# Designing a minibinder for a PqqD family protein

The target is a PqqD family protein from Streptomycetaceae.

Target sequence: MLTVAPDVYHAGSAEGTAILDARTGRWLMLDTDASRIWQALTVRGGTEGLAEEIAIPAGLDPAAVHQQIRGFLDDLTARGLLTDPAAGPDRSRWGRGRAR

Starting minibinder: SLKFSKKEIKSLLEVGLKAYKIYKELFKLKGIKEFELVTPIYRKNGYIHLIFPNGISFSIPSDKNQ

This is the structural model for those sequences.
């Protein structure tokens, strides 16, 4: 389960989401669409079902939306904004979980 | 290091949202889903200072350690 990394903070507005990595002074600013993914993770604890929630009303392929969500979460993890505490003792750039 | 109180974090995030709104206005570009910027953040003389890439800087009162 992905969670917000230590020393990473965020706030939302009508414009979207501002994410601050206080360790580095890096900001990531998300529009409203990307904020839906972020909010599913940070408020609902995960993105289960989110691809269908997005795809069905829009007439999109849910499998394609699922891959876009996965890519976005992988990107956030690569940026150090999300972490996987279930990765356990091997939490570095991690051969098994992260690279795949 | 750079540890911040809850009040300081709230103030930093308010500044970040202001900057986001300013950047969206300046760019006037639709279709930007996410963008990244780096602001040096440091404590000095009782303030927390941020410098945004567009040259705008902010100073927020520090709660702790003068």
């Amino acid at each position: 389960m992905l969670t917000v990394a230590p020393d990473v903070y965020h706030a939302g507005s009508a414009e979207g989401t501002a994410i601050l990595d206080a360790r580095t002074g890096r900001w990531l600013m998300l529009d409203t669409d990307a904020s839906r993914i972020w909010q599913a993770l940070t408020v609902r604890g995960g993105t289960e079902g989110l691809a269908e929630e997005i795809a069905i009303p829009a007439g999109l392929d849910p499998a394609a939306v699922h891959q876009q969500i996965r890519g976005f979460l992988d990107d956030l993890t690569a940026r150090g904004l999300l972490t996987d505490p279930a990765a356990g003792p091997d939490r570095s750039r991690w051969g098994r979980g992260r690279a795949r | 290091s750079l540890k911040f109180s809850k009040k300081e974090i709230k103030s930093l995030l308010e500044v970040g949202l202001k900057a986001y709104k300013i950047y969206k206005e300046l760019f006037k570009l639709k279709g930007i889903k996410e963008f990244e910027l780096v602001t040096p953040i440091y404590r000095k003389n009782g303030y927390i200072h941020l410098i945004f890439p567009n040259g705008i800087s902010f100073s927020i009162p520090s709660d702790k350690n003068q």

All structures and outcomes here are computed predictions, untested by experiment.

## 1. F35I/V38E

What do these mutations in the binder's first strand do?

They are predicted to be neutral, so the starting design remains the parent for further mutations. Ile35 keeps Phe35's backbone hydrogen bond to target Met29 but loses its packing there. Glu38 adds a salt bridge to target Arg26, perhaps offsetting that loss.

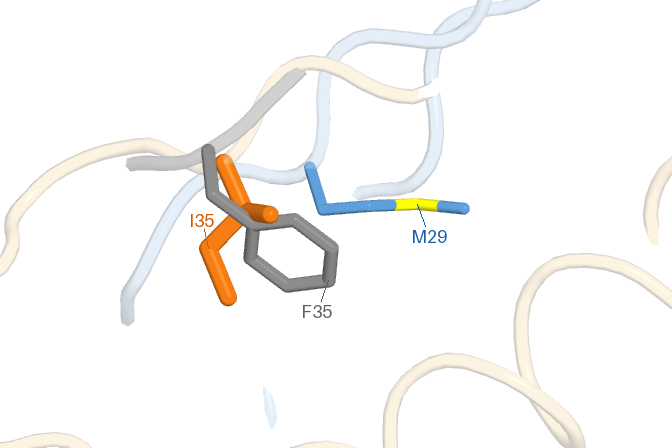
F35I beside target Met29, with the old side chain gray, the new one orange and target residues blue. In every panel, a dashed line is a polar contact in that particular model; a bond that most other predictions lack is treated as absent in the text.

## 2. L13M/K21L/F35K

How do two helix mutations fare alongside lysine in the strand?

The predicted effect is negative, and the parent stays. Met13 extends Leu13's contacts to target Ala18, Leu20 and Trp27, while position 21 still only grazes target Glu15. Lys35 gives up packing against target Met29, whose nonpolar side chain may be a poor neighbor for a charge.

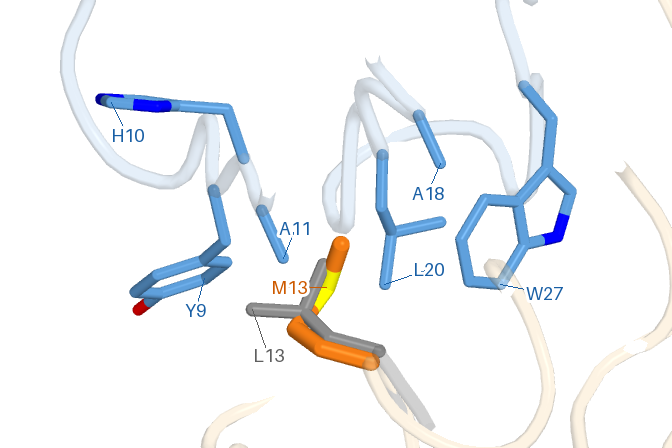
L13M with target Tyr9, His10, Ala11, Ala18, Leu20 and Trp27.

## 3. L2F/L12I/L17F

What if three leucines in the opening loop and helix change shape?

The variant is predicted to bind worse and is dropped. Phe2 makes only glancing contact, Ile12 trades target Leu20 for Trp27, and Phe17 spreads onto target Gly16 and Thr17. Binder Tyr20 loses its hydrogen bond to target Leu30, possibly displaced by the nearby ring.

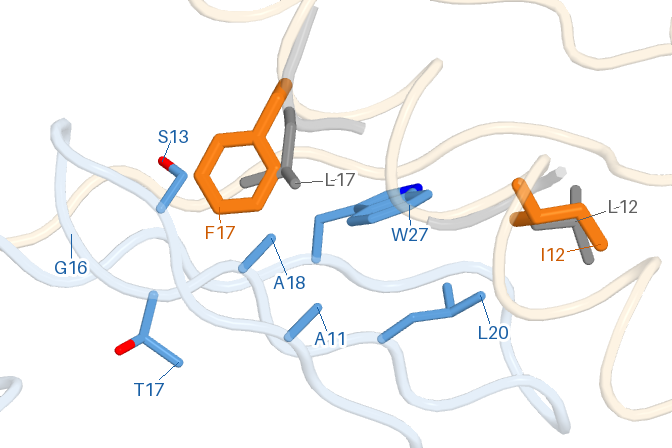
L17F and L12I with target Gly16, Thr17, Leu20 and Trp27.

## 4. G16V/Y20W

How does the helix respond to larger side chains?

The result is a predicted loss, leaving the parent unchanged. Val16 fills space against target Trp27 and Met29, but Trp20 lacks Tyr20's hydrogen bond to target Asp31. Binder Thr39 also loses its bonds to target Gly25, suggesting that the bulk disturbs strand pairing.

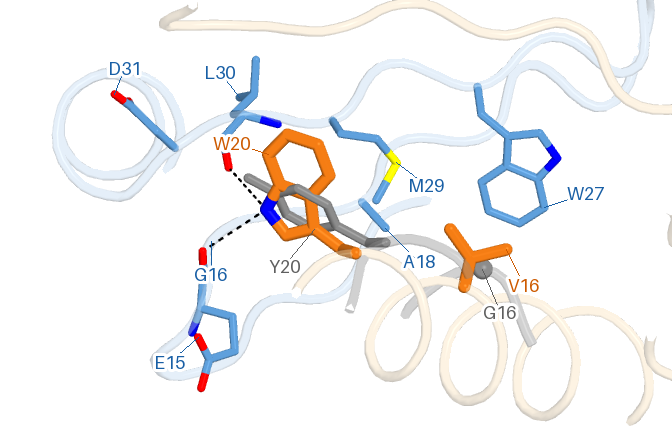
Y20W and G16V with target Glu15, Trp27, Met29, Leu30 and Asp31.

## 5. K24E

What does reversing a charge on the helix do?

It is predicted to be neutral and is not kept. Lys24's salt bridge and hydrogen bond to target Glu15 disappear, so this pairing seems dispensable, as exposed ion pairs often are.

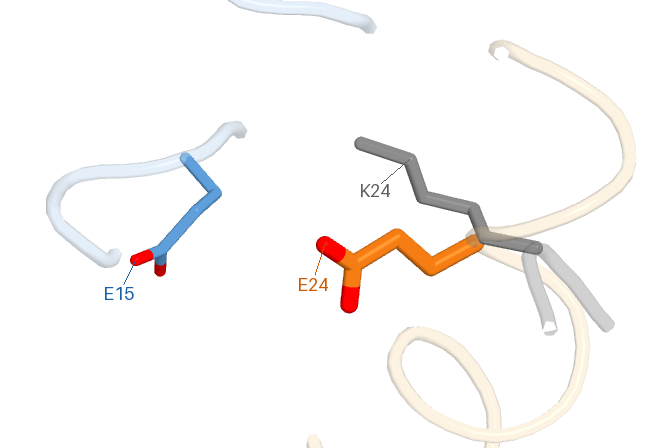
K24E beside target Glu15.

## 6. E34A/F35L

What follows from shrinking the strand's first two residues?

The variant is predicted to bind better and becomes the parent. Glu34 touched target Phe72 and paired with Arg79, but also lay near the like-charged Asp75. Ala34 rests against target Leu28 instead, and Leu35 keeps the backbone bond to target Met29. Relieved repulsion may help, though neither mutation is tested alone.

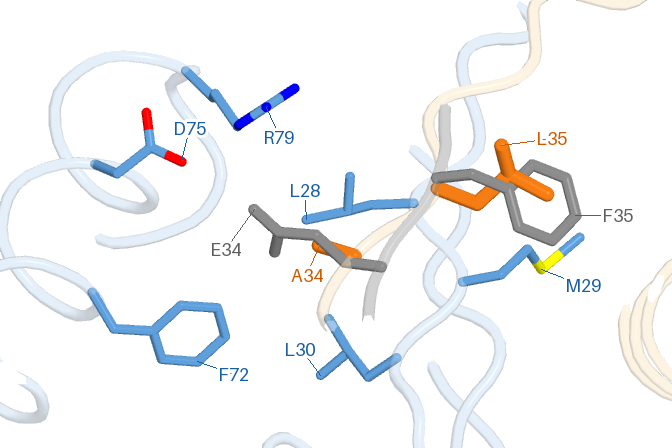
E34A and F35L with target Leu28, Met29, Phe72, Asp75 and Arg79.

## 7. I9M/L35R

How do methionine in the helix and arginine in the strand fare?

They are predicted to be strongly deleterious and are discarded. The parent's Ile9 meets target Tyr9, and its Leu35 pairs with target Met29. The variant cannot be placed reliably, so contacts offer no explanation, although a positive charge at 35 also accompanied the loss in variant 2.

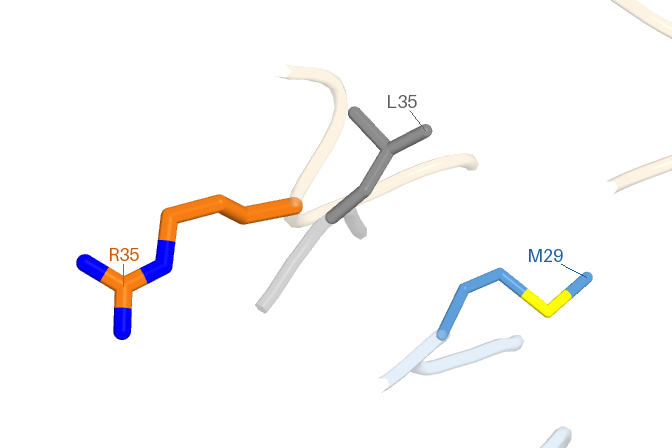
L35R beside target Met29, with the variant laid onto the parent's pose.

## 8. F4K/F52L

What happens when phenylalanines in the opening loop and third strand are replaced?

A large predicted loss follows, and the parent stays. Phe4 brushed target Ala22, and Phe52 lay against target Trp27. Losing that aromatic pairing could matter, but the variant's position is too uncertain to tell.

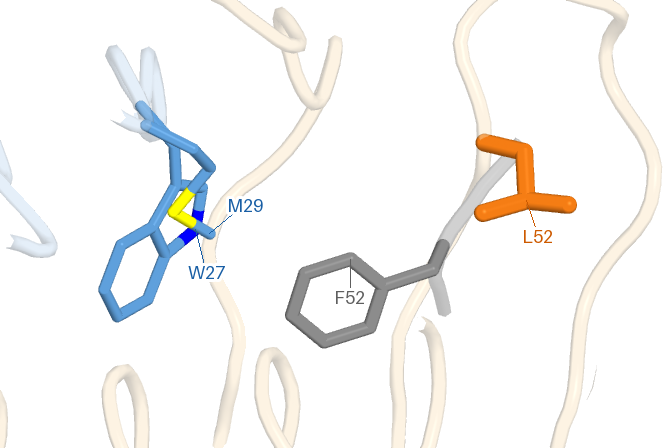
F52L near target Trp27 and Met29, with the variant laid onto the parent's pose.

## 9. L2M/L17Y/K33E

What comes of these loop and helix mutations?

The predicted effect is strongly negative, so none is kept. Met2 makes no lasting contact. Tyr17 touches only target Gly16, abandoning Leu17's seat on Ala11, Gly12, Ser13 and Ala18. Glu33 gains hydrogen bonds but approaches target Asp33, so lost packing and repulsion may both contribute.

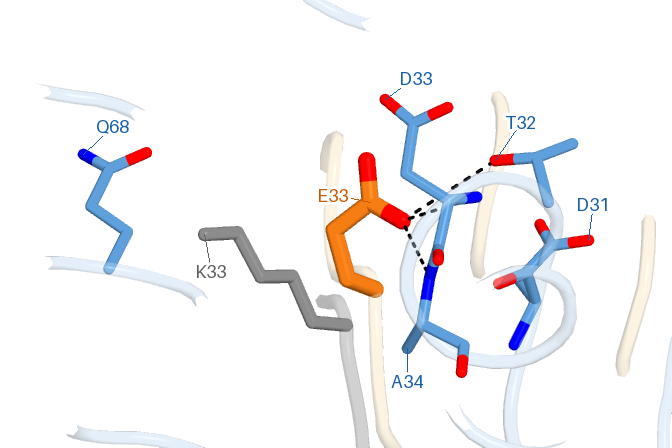
K33E with target Asp31, Thr32, Asp33 and Ala34.

## 10. S11E

Does adding an acid early in the helix matter?

The mutation is predicted to be neutral, and the parent stands. Neither Ser11 nor Glu11 consistently reaches the target, which probably explains the tolerance.

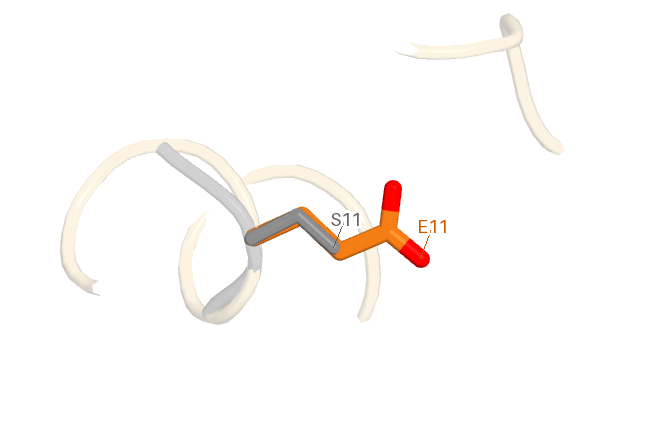
S11E, with no target residue close enough to draw.

## 11. T39S

What does removing a methyl group at the strand's end do?

It is predicted to be beneficial, making this the new parent. Ser39 retains backbone pairing with target Gly25 and a hydrogen bond to Trp27, but loses Thr39's additional Gly25 bond and Trp27 packing. These contacts do not explain the gain.

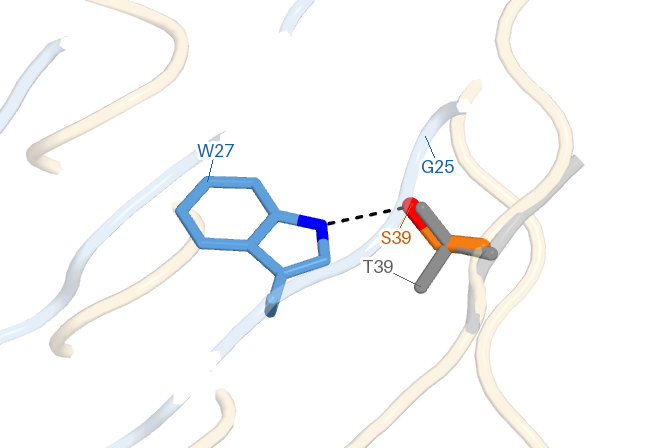
T39S with target Gly25 and Trp27.

## 12. L2S/L26R/N54K

What is the effect of mutating two loop positions and one late in the helix?

The predicted effect is positive, and all three carry forward. None steadily touches the target before or after, so the benefit is presumably indirect. Elsewhere, binder Leu17 and Ile41 gain contact with target Gly12 and Gly25, respectively, while Ser39 loses its bond to target Trp27.

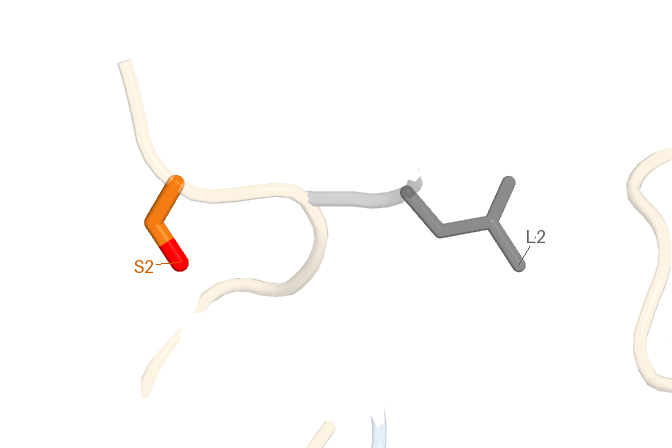
L2S, with the parent laid onto the new pose and no target residue close enough to draw.

## 13. I32Q/V38N/S59V

How do these mutations in a loop and two strands compare with the parent?

They are predicted to be neutral and are left behind. Gln32, like Ile32, only skims target Asp31, and position 59 stays off the interface. Asn38 loosens Val38's contact with target Arg26, apparently at little cost.

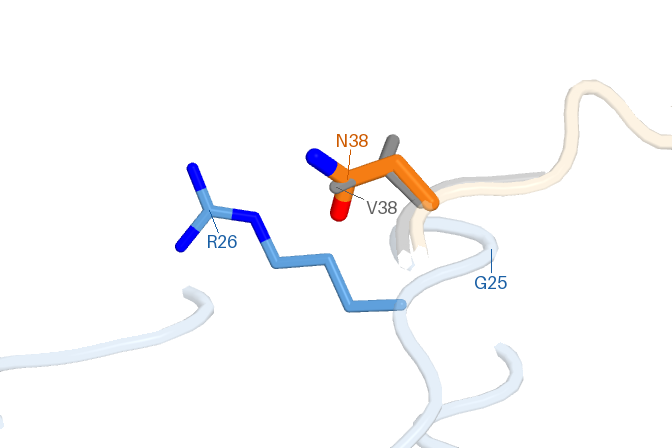
V38N with target Gly25 and Arg26.

## 14. Y20V/K33L

What if a helix tyrosine and a loop lysine become aliphatic?

The variant is predicted to bind far worse and is dropped. Val20 cannot make Tyr20's hydrogen bonds to the backbone of target Leu30 and Asp31, and Leu33 loses Lys33's hold on target Asp31. Binder Leu35 and Leu37 also lose their backbone pairing, suggesting that the strand peels away.

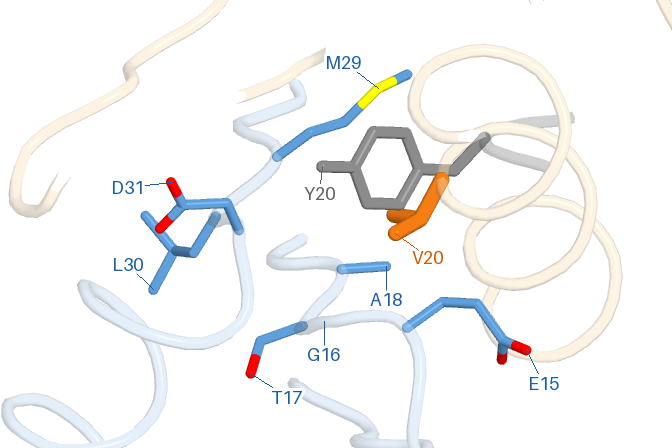
Y20V with target Glu15, Ala18, Met29, Leu30 and Asp31.

## 15. L12V/L17A/E36M

How do smaller helix residues combine with methionine in the strand?

They bring a large predicted loss, and the parent stays. The pose shifts: Val12 still meets target Leu20, but Ala17 leaves Leu17's patch for target Met29. Met36 contacts target Leu28, Leu30 and Asp75, which may not compensate for Glu36's salt bridges to target Arg26 and Arg79.

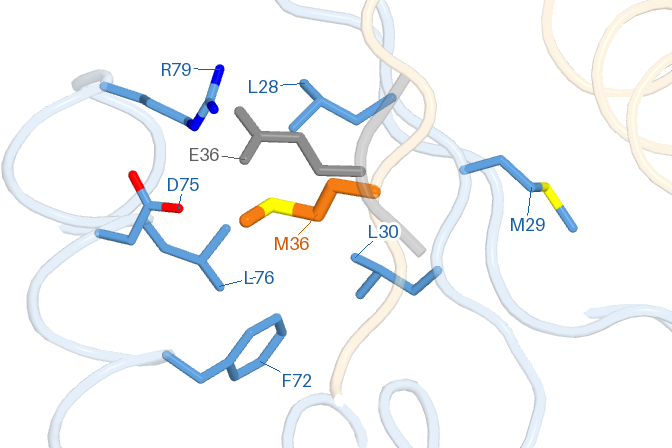
E36M with target Leu28, Leu30, Asp75 and Arg79, the parent laid onto the new pose.

## 16. L12T/Y20I

What do two beta-branched residues do in the helix?

They are predicted to be strongly deleterious and are not kept. Thr12 contacts target Trp27 instead of Leu20. Ile20 finds packing around target Ala18 but, like Val20, forfeits the tyrosine's hydrogen bonds, a plausible shared cause.

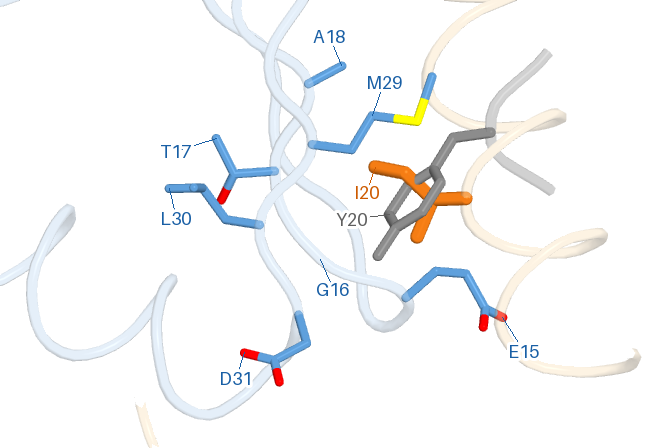
Y20I with target Thr17, Ala18, Met29, Leu30 and Asp31.

## 17. I9L/L12I/L35F

What happens when two helix residues become their isomers and phenylalanine returns to the strand?

The predicted effect is negative, so the parent stays. Leu9 still meets target Tyr9, and Phe35 restores packing against target Met29. Ile12 again trades target Leu20 for Trp27, as in variant 3, hinting that leucine fits better.

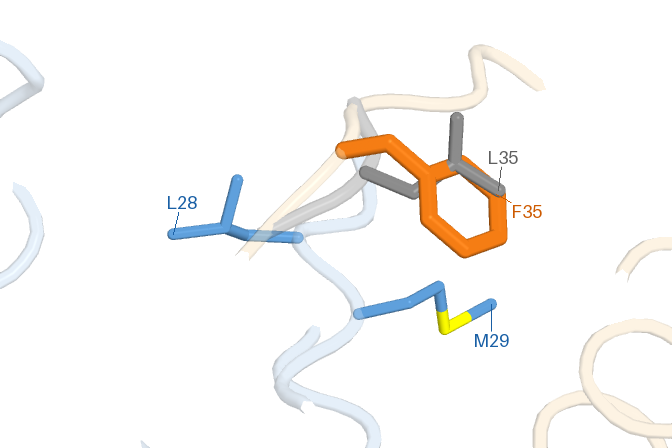
L35F with target Leu28 and Met29.

## The final design

Variant 12 is the best overall, carrying L2S/L26R/E34A/F35L/T39S/N54K. It is predicted to bind far better than the starting design, with a confidently modelled interface.

Final sequence: SSKFSKKEIKSLLEVGLKAYKIYKERFKLKGIKALELVSPIYRKNGYIHLIFPKGISFSIPSDKNQ

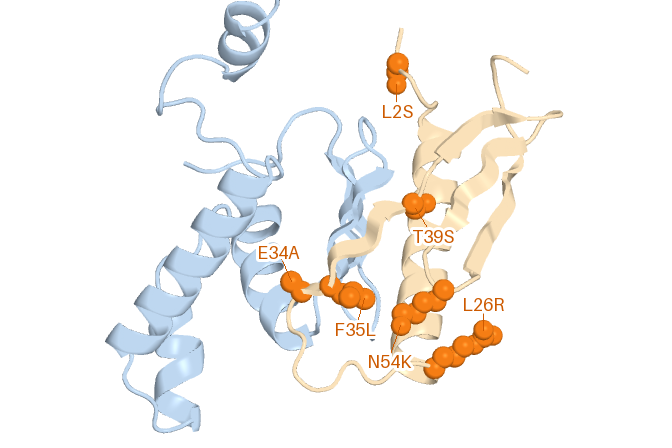
The final complex, with the target pale blue, the binder pale orange and mutated side chains as orange spheres.

## What this target wants

The predictions favor a binder whose backbone at 33, 35, 37 and 39 pairs with target Asp31, Met29, Trp27 and Gly25. Along that strand, they favor alanine at 34 together with leucine at 35, an acid at 36 between the target's arginines, and serine over threonine at 39.

On the helix, they favor nonpolar packing from Ile9, Leu12, Leu13 and Leu17, plus Tyr20 for hydrogen bonding to the target backbone. Phe52 covers target Trp27, while positions 11, 24 and 38 appear tolerant.

Changes to avoid include positive charge at 35, an acid at 33, beta-branching at 12, resizing Leu17 and replacing Tyr20. Each appears only alongside other mutations, so its individual cost remains an inference.